The target, a bacterial oxygen-insensitive NAD(P)H nitroreductase: MQLSIQDALQRRHASKAFDASRKLPDDVVQKILDVLRWMPSSTNIQPWHFIVASTDEGKARIAKGAAGPYGYNEPKILDASHVVLFCSRTSVDEQHLQKVLAAEEQAGRFKDYPQAREAAHNTRVSYHGFHKFERKDVPHWLEKQIYLNMGGALLSAGLLDIDAVPMEGVNQEVLNEEFDLNAQDLVAVAAVAFGYHSEEDFNAKLPKGRLAAEDIFTFV

The starting design, a 91-residue minibinder: SIQDEIYRRLVEYIERFFNFVIRNLDLSEEARDELRDFLDSFEEKLRSAKREGKFASEENYEYYLYLFLRDFNKILNKYDPGFIGLFISFQ

Computed backbone of the complex, before any changes:
């Protein structure tokens, strides 16, 4: 079922407990995967990689990052239908830039204006260079793209009337090691659990608080 | 040597991009002249950098390429504003 955006905004919440007996339908899972793939990013840089866990074994691997001070996230990871570990590239290299450019070409983006291909590539090189050599913030710039994607994924889950929780509180070093991410020029950023909340989910029953509109909007 | 290889890659890239721009944009004679003057000046900078041993790694390649694109695009944007934005903000 799909909800209106207003209903999704009112109903979605950071789920604190999942019903382990309920799994997402395969078509819903595919919709979430499509959302992750189609999110926008700065210069279309797409610096993400997703580790998708649906089995008890896969979720247990992600749950290794929810030990010690992160233990409050362990039940959510183990009980959810699916957990996605959001990973970011540590750097941008020519191979990645060429993959993006090739995907844009295959989609037909340059068919009617072939000159656009070289211009798009050079612009992306220039933006990356600005972040690398002037801002010196490439890891932060790439992580912003991961969180832009995650925001889209959380809203989409709300529109699909399923439950989700973002989890910044995971041990990134443990997850980097578990999935050999650094060897792939990747780092763990955060996880999102998707599923259906249980009766123990106190957040499902609490109103969400937000700052007053006059505190956050300036109309010009 | 690595100096020669990086130098060659830089010169090839910037000349190819310059020729692409000249062939594909309807630029004034003034714009073409300024871009050519910049290209010539930048190629002298690359020759100097090579003599000074500045091309030691792939990061040096990336840095000099960035410098070229930054300054070339400043000139281009003066004469054809929004050209870069057309291709980057399209998605």

The site lay mainly along a helical stretch of the target, from Gln115 to Glu134. The binder's first helix faced the Glu118 end, its third helix ran toward Phe133 and Glu134, and its fourth helix and tail reached Tyr113 and the loop around Asn44. All structures and binding effects here were computed, and would need experiments to confirm them.

Each mutant was built on the best design so far, the incumbent. Mutations are always in the binder, and the residues they contact are the target's.

## Position 17

The first mutation was Phe17→Trp, in the first helix, where the phenyl ring rested against Glu118 and Asn122. The mutant was expected to be a stronger binder and became the incumbent. Tryptophan kept both partners and also reached Ala119, so its broader ring probably covered more of the target helix.

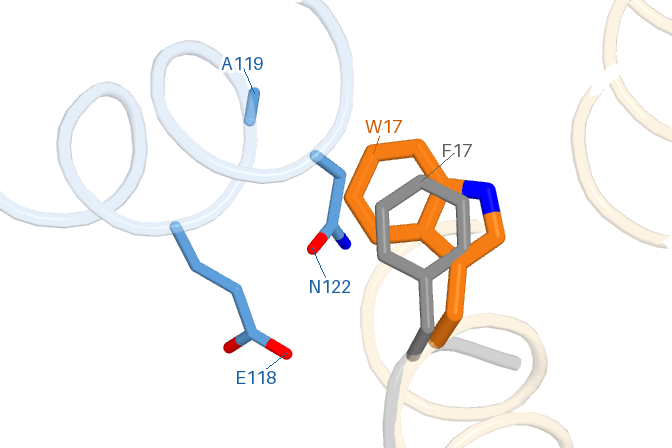
Phe17→Trp beside Glu118, Ala119 and Asn122, with the old side chain in gray, the new one in orange and target residues in blue. The close-ups each come from a single predicted structure, whose polar contacts are dashed; the discussion ignores those that don't recur across predictions.

## Position 70

Arg70→Pro replaced a third-helix arginine that formed a salt bridge with Glu134. The predicted effect was negative, and the incumbent stayed. Proline only grazed Ser126. Losing the charge pair was a likely cause, and proline may also have strained the helix.

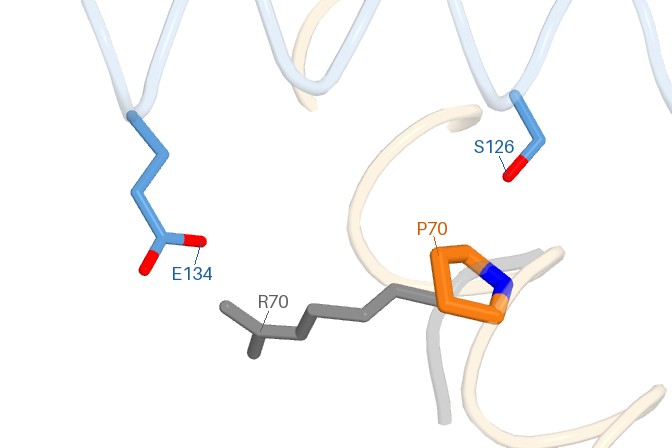
Arg70→Pro, with the target's Ser126 and Glu134.

## Position 66

One turn earlier, Tyr66 lay across Ser126, Gly129, Phe130 and Phe133 and hydrogen-bonded to Glu134. The calculation disfavored Tyr66→Val. Valine retained only Gly129 and Phe133. A glycine leaves room on a helix surface for a flat ring, and valine was presumably too short to fill that space, besides having no hydroxyl for Glu134.

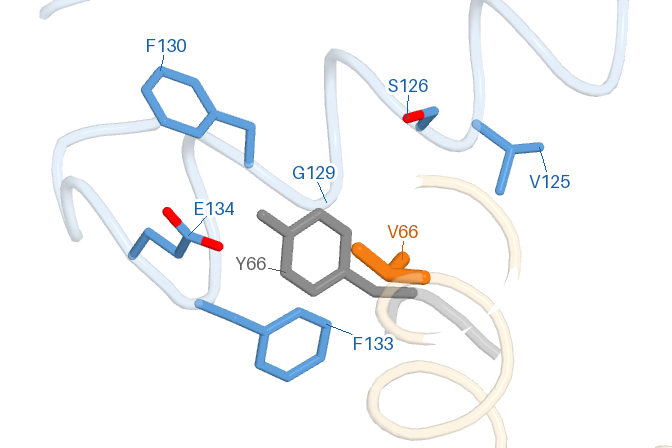
Tyr66→Val, with the target's Ser126, Gly129, Phe130, Phe133 and Glu134.

## Position 88

Ile88→Arg put a long, charged side chain in the binder's tail, where isoleucine touched Thr123. Predicted binding was essentially unchanged, so the incumbent kept its place. Arginine hardly reached Thr123, which suggested that this contact mattered little at this stage.

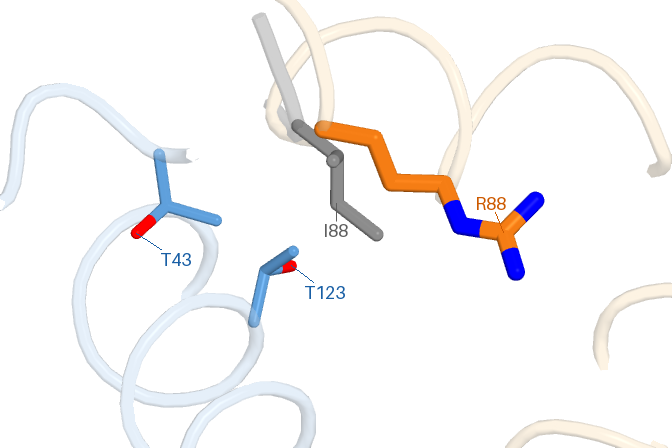
Ile88→Arg, with the target's Thr43 and Thr123.

## Positions 66, 69 and 88

Next came Tyr66→Phe, Leu69→Lys and Ile88→Ser together. Tyr66 had held the patch around Gly129, Leu69 had met Val125 and Ser126, and Ile88 had touched Thr123. This mutant was expected to be a weaker binder. It could not be placed reliably on the target, so its contacts offered no explanation. Removing the hydroxyl and putting a charge beside Val125 were both plausible costs, but neither was tested alone.

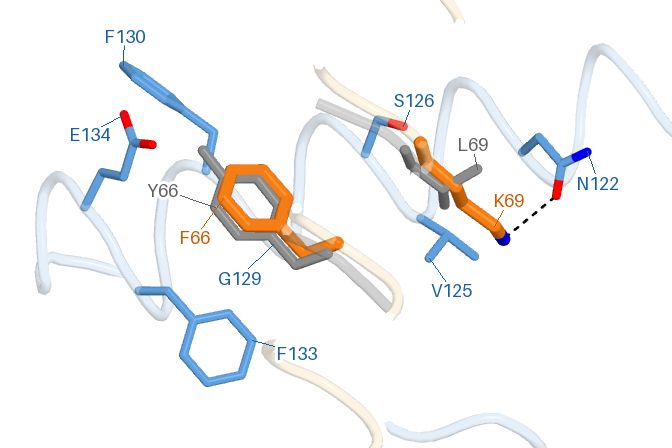
Tyr66→Phe and Leu69→Lys, with target residues including Val125, Phe133 and Glu134.

## Positions 20, 86 and 90

This mutant combined Phe20→Leu, Leu86→Lys and Phe90→Asn. In the first helix, Phe20 had covered Gln115, Glu118 and Ala119. Leu86, in the fourth helix, had no lasting partner, while Phe90 in the tail leaned on Pro40, Ser41 and Ser42. The predicted effect was strongly positive, and all three mutations were carried forward.

Leu20 kept only Glu118, and Lys86 reached Tyr113. Asn90 formed a backbone-to-backbone hydrogen bond with Ser41 and another hydrogen bond to the backbone of Thr43, while the binder's Ser89 paired its backbone with that of Asn44. The tail may have settled more closely against this polar loop, although no single mutation could be credited.

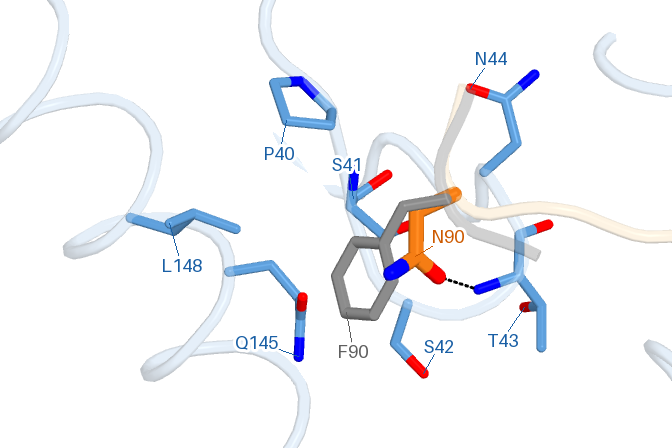
Phe90→Asn beside the target loop from Pro40 to Asn44.

## Positions 13, 69 and 88

Tyr13→Ile, Leu69→Ala and Ile88→Ala each shrank a side chain. Tyr13 had hydrogen-bonded to Asn122, Leu69 had touched Asn122 and Val125, and Ile88 now sat against Thr43, Ala120 and Thr123. Together they were expected to hurt, and were dropped. Ile13 merely brushed His121, Ala69 made only glancing contacts, and Ala88 made none that persisted. The binder's Asn73 gained a hydrogen bond to Asn122, but this apparently could not offset the thinner packing.

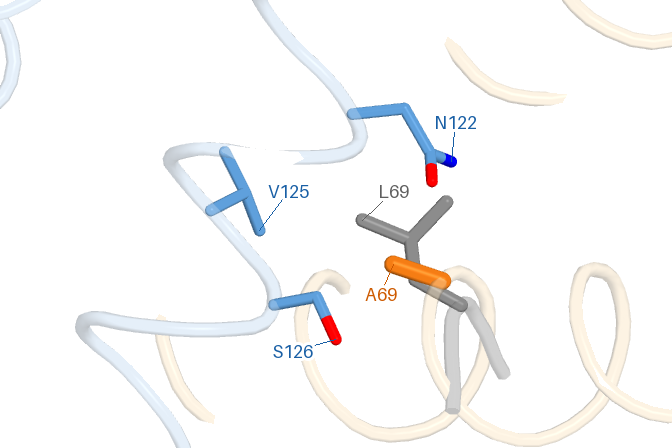
Leu69→Ala, with the target's Asn122, Val125 and Ser126.

## Positions 17, 66 and 87

Trp17→Lys, Tyr66→Leu and Phe87→Met removed an aromatic ring from each of the binder's contacting helices. Trp17 had covered Glu118 and Ala119, Tyr66 the Gly129 patch, and Phe87 the surface around Tyr113, Ala116 and Ala119. The calculation heavily disfavored the combination and gave no dependable bound arrangement. The rings were probably important as a group, but their separate shares could not be read from this mutant.

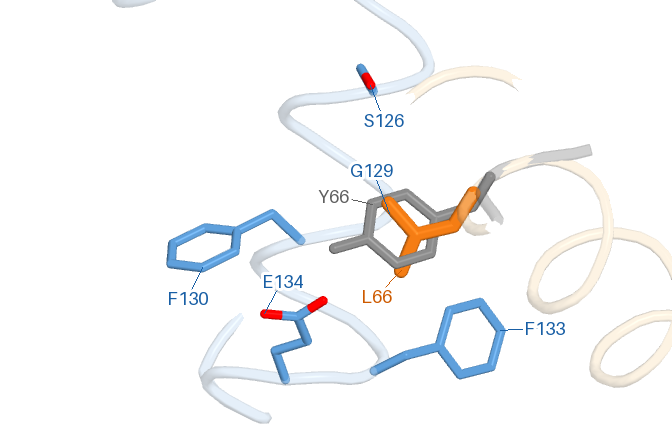
Tyr66→Leu, with the target's Ser126, Gly129, Phe130, Phe133 and Glu134.

## Position 70 again

Arg70→Glu reversed the charge of the residue paired with Glu134. A weaker binder was expected, and arginine stayed. Like proline, glutamate lost the salt bridge and scarcely touched Ser126. Glutamate suits helices well, so the missing charge pair was the simplest explanation for both results, perhaps with added repulsion here.

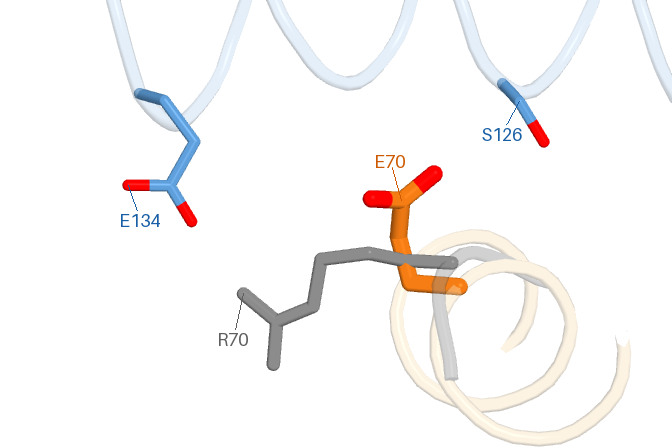
Arg70→Glu, with the target's Ser126 and Glu134.

## Positions 13, 17 and 90

Tyr13→Arg came with two reversions, Trp17→Phe and Asn90→Phe. The outgoing residues had contacted Asn122, the Glu118–Ala119 pair and the Ser41 loop, respectively. The predicted effect was negative, leaving the incumbent in place.

Arg13 still hydrogen-bonded to Asn122, and Phe17 touched Ala119 and Asn122. Phe90 spread over Pro40, Ser41, Ser42 and Leu148, but the backbone hydrogen bonds from binder positions 89 and 90 disappeared. This fitted a preference for polar pairing at the loop, though the other mutations could also have contributed.

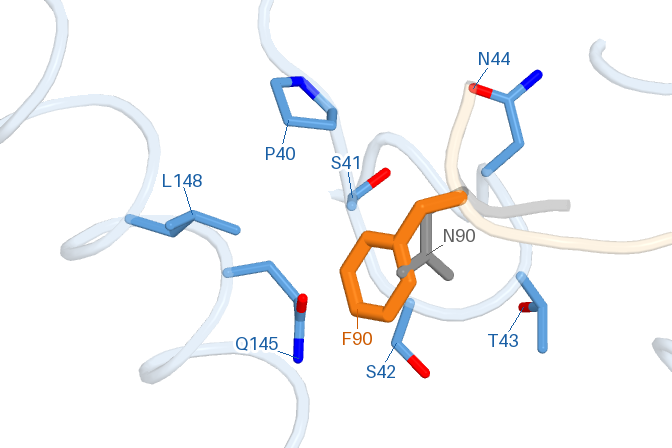
Asn90→Phe, with the target's Pro40 to Asn44 and Leu148.

## Position 69

Leu69→His changed just the third-helix leucine that lay against Asn122 and Val125. It was expected to hurt badly and was set aside. Histidine kept Asn122 but traded Val125 for Ser126, while the binder's Tyr66 lost Ser126 and its Phe83 lost Ala119. A polar ring probably fitted poorly where leucine had supplied a snug hydrophobic contact.

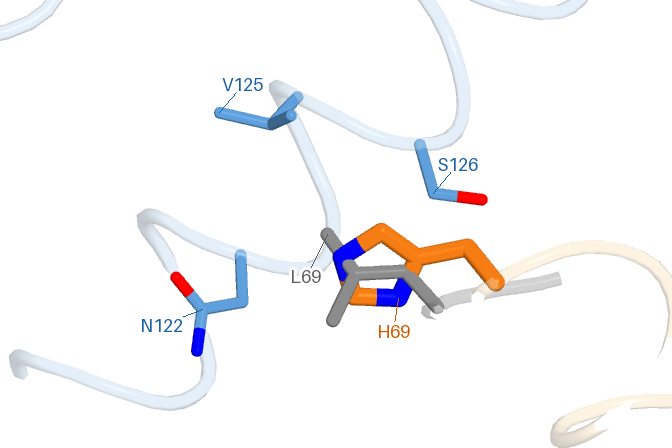
Leu69→His, with the target's Asn122, Val125 and Ser126.

## Position 17 again

Trp17→His put a smaller, more polar ring where tryptophan covered Glu118 and Ala119. This mutant was expected to be a much weaker binder, so tryptophan remained. Histidine gave up both contacts and instead hydrogen-bonded to Asn122. As with the comparison between phenylalanine and tryptophan, broad coverage seemed to matter, and a new hydrogen bond did not make up for it.

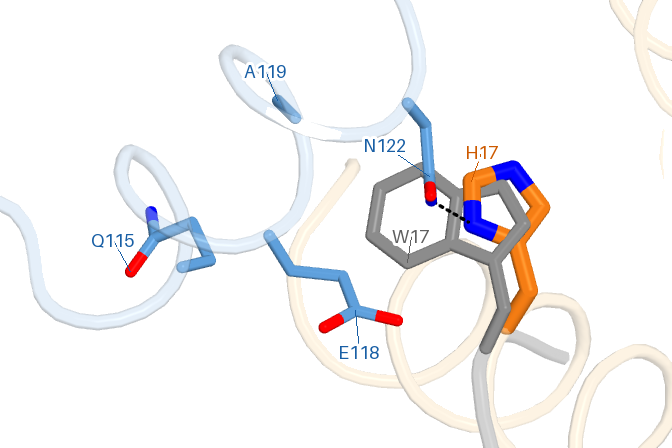
Trp17→His, with the target's Gln115, Glu118, Ala119 and Asn122.

## Positions 16, 24 and 83

Arg16→Ala, Asn24→Gln and Phe83→Trp were tried together. Arg16 had formed a salt bridge with Glu118, Asn24 had touched Pro114 and Gln115, and Phe83 had met Ala119. The set was disfavored by the calculation. Gln24 and Trp83 kept the same partners, whereas Ala16 lost hold of the target and the binder's Lys86 slipped off Tyr113. The broken salt bridge was a reasonable suspect, though it was not isolated.

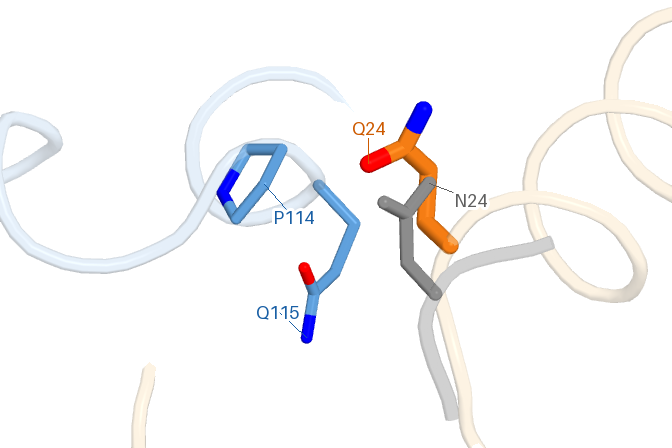
Asn24→Gln, with the target's Pro114 and Gln115.

## Position 73

Asn73→His altered a third-helix residue that only skimmed Ser126. The change was expected to help, and the mutant became the incumbent. His73 settled against Asn122, and the binder's Trp17 regained its contact with that same residue. The ring probably filled spare room beside Asn122 without displacing a useful contact.

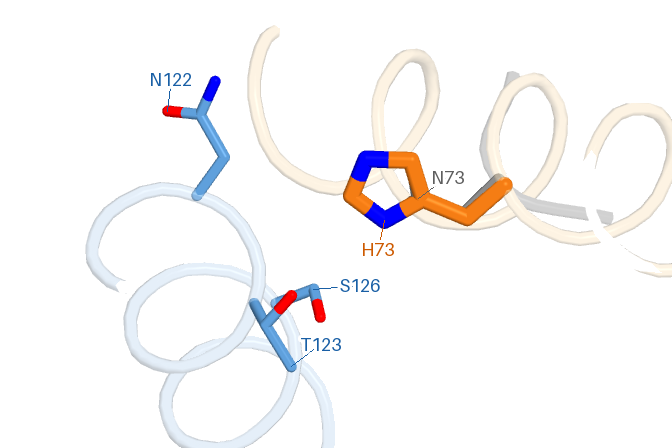
Asn73→His, with the target's Asn122, Thr123 and Ser126.

## Positions 25, 59 and 90

This mutant carried Leu25→Asn, Glu59→Phe and Asn90→Leu. Leu25, in a loop, had touched Gln115. Glu59, in the third helix, had met Lys132 and Phe133, and Asn90 had paired with the backbone of Ser41. The predicted effect was negative, and none was kept.

Asn25 hydrogen-bonded to Gln115 and Phe59 retained both partners, but Leu90 lost the backbone bond and only brushed Pro40 and Ser41. The binder's Ile88 also left Thr43. A looser tail could explain the result, without ruling out costs from the other mutations.

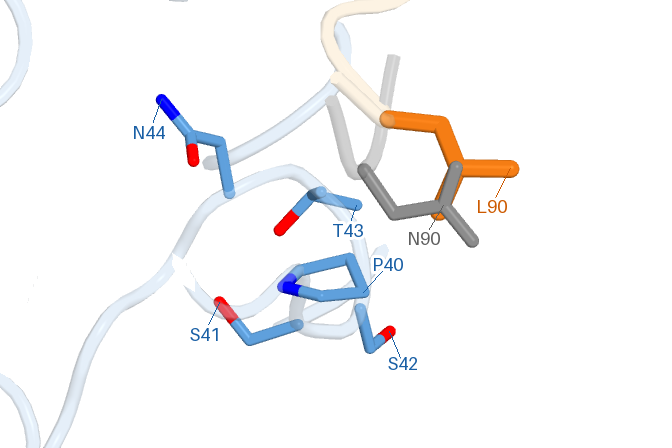
Asn90→Leu beside the target loop from Pro40 to Asn44.

## The overall best design

The best design carried Phe17→Trp, Phe20→Leu, Asn73→His, Leu86→Lys and Phe90→Asn. It was expected to be a far stronger binder than the start, and its interface was modelled with confidence.

Its sequence: SIQDEIYRRLVEYIERWFNLVIRNLDLSEEARDELRDFLDSFEEKLRSAKREGKFASEENYEYYLYLFLRDFHKILNKYDPGFIGKFISNQ

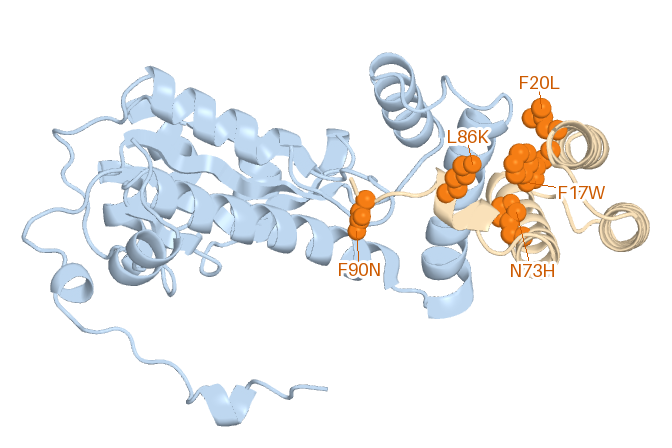
The final complex, with the target in pale blue, the binder in pale orange and side chains that differ from the start as orange spheres.

## What this target wants

The predictions favored broad side chains along the target helix: tryptophan at binder position 17 over Glu118, Ala119 and Asn122, tyrosine at 66 across Gly129 and Phe133 with a hydrogen bond to Glu134, and leucine at 69 against Val125. They also favored histidine at 73 beside Asn122 and arginine at 70 opposite Glu134. The binder's Tyr13, Arg16 and Phe87 looked worth keeping, though they were changed only in combinations.

Near the target's Ser41 loop, the calculations leaned toward a polar tail making backbone hydrogen bonds. Asparagine at binder position 90 was favored as part of a set with leucine at 20 and lysine at 86, while position 88 tolerated arginine in an early design.

The changes to avoid, according to the predictions, were histidine at 17 or 69, valine at 66, and proline or glutamate at 70. Combinations that stripped several aromatic rings from the helices or put a hydrophobic residue back at 90 were also disfavored.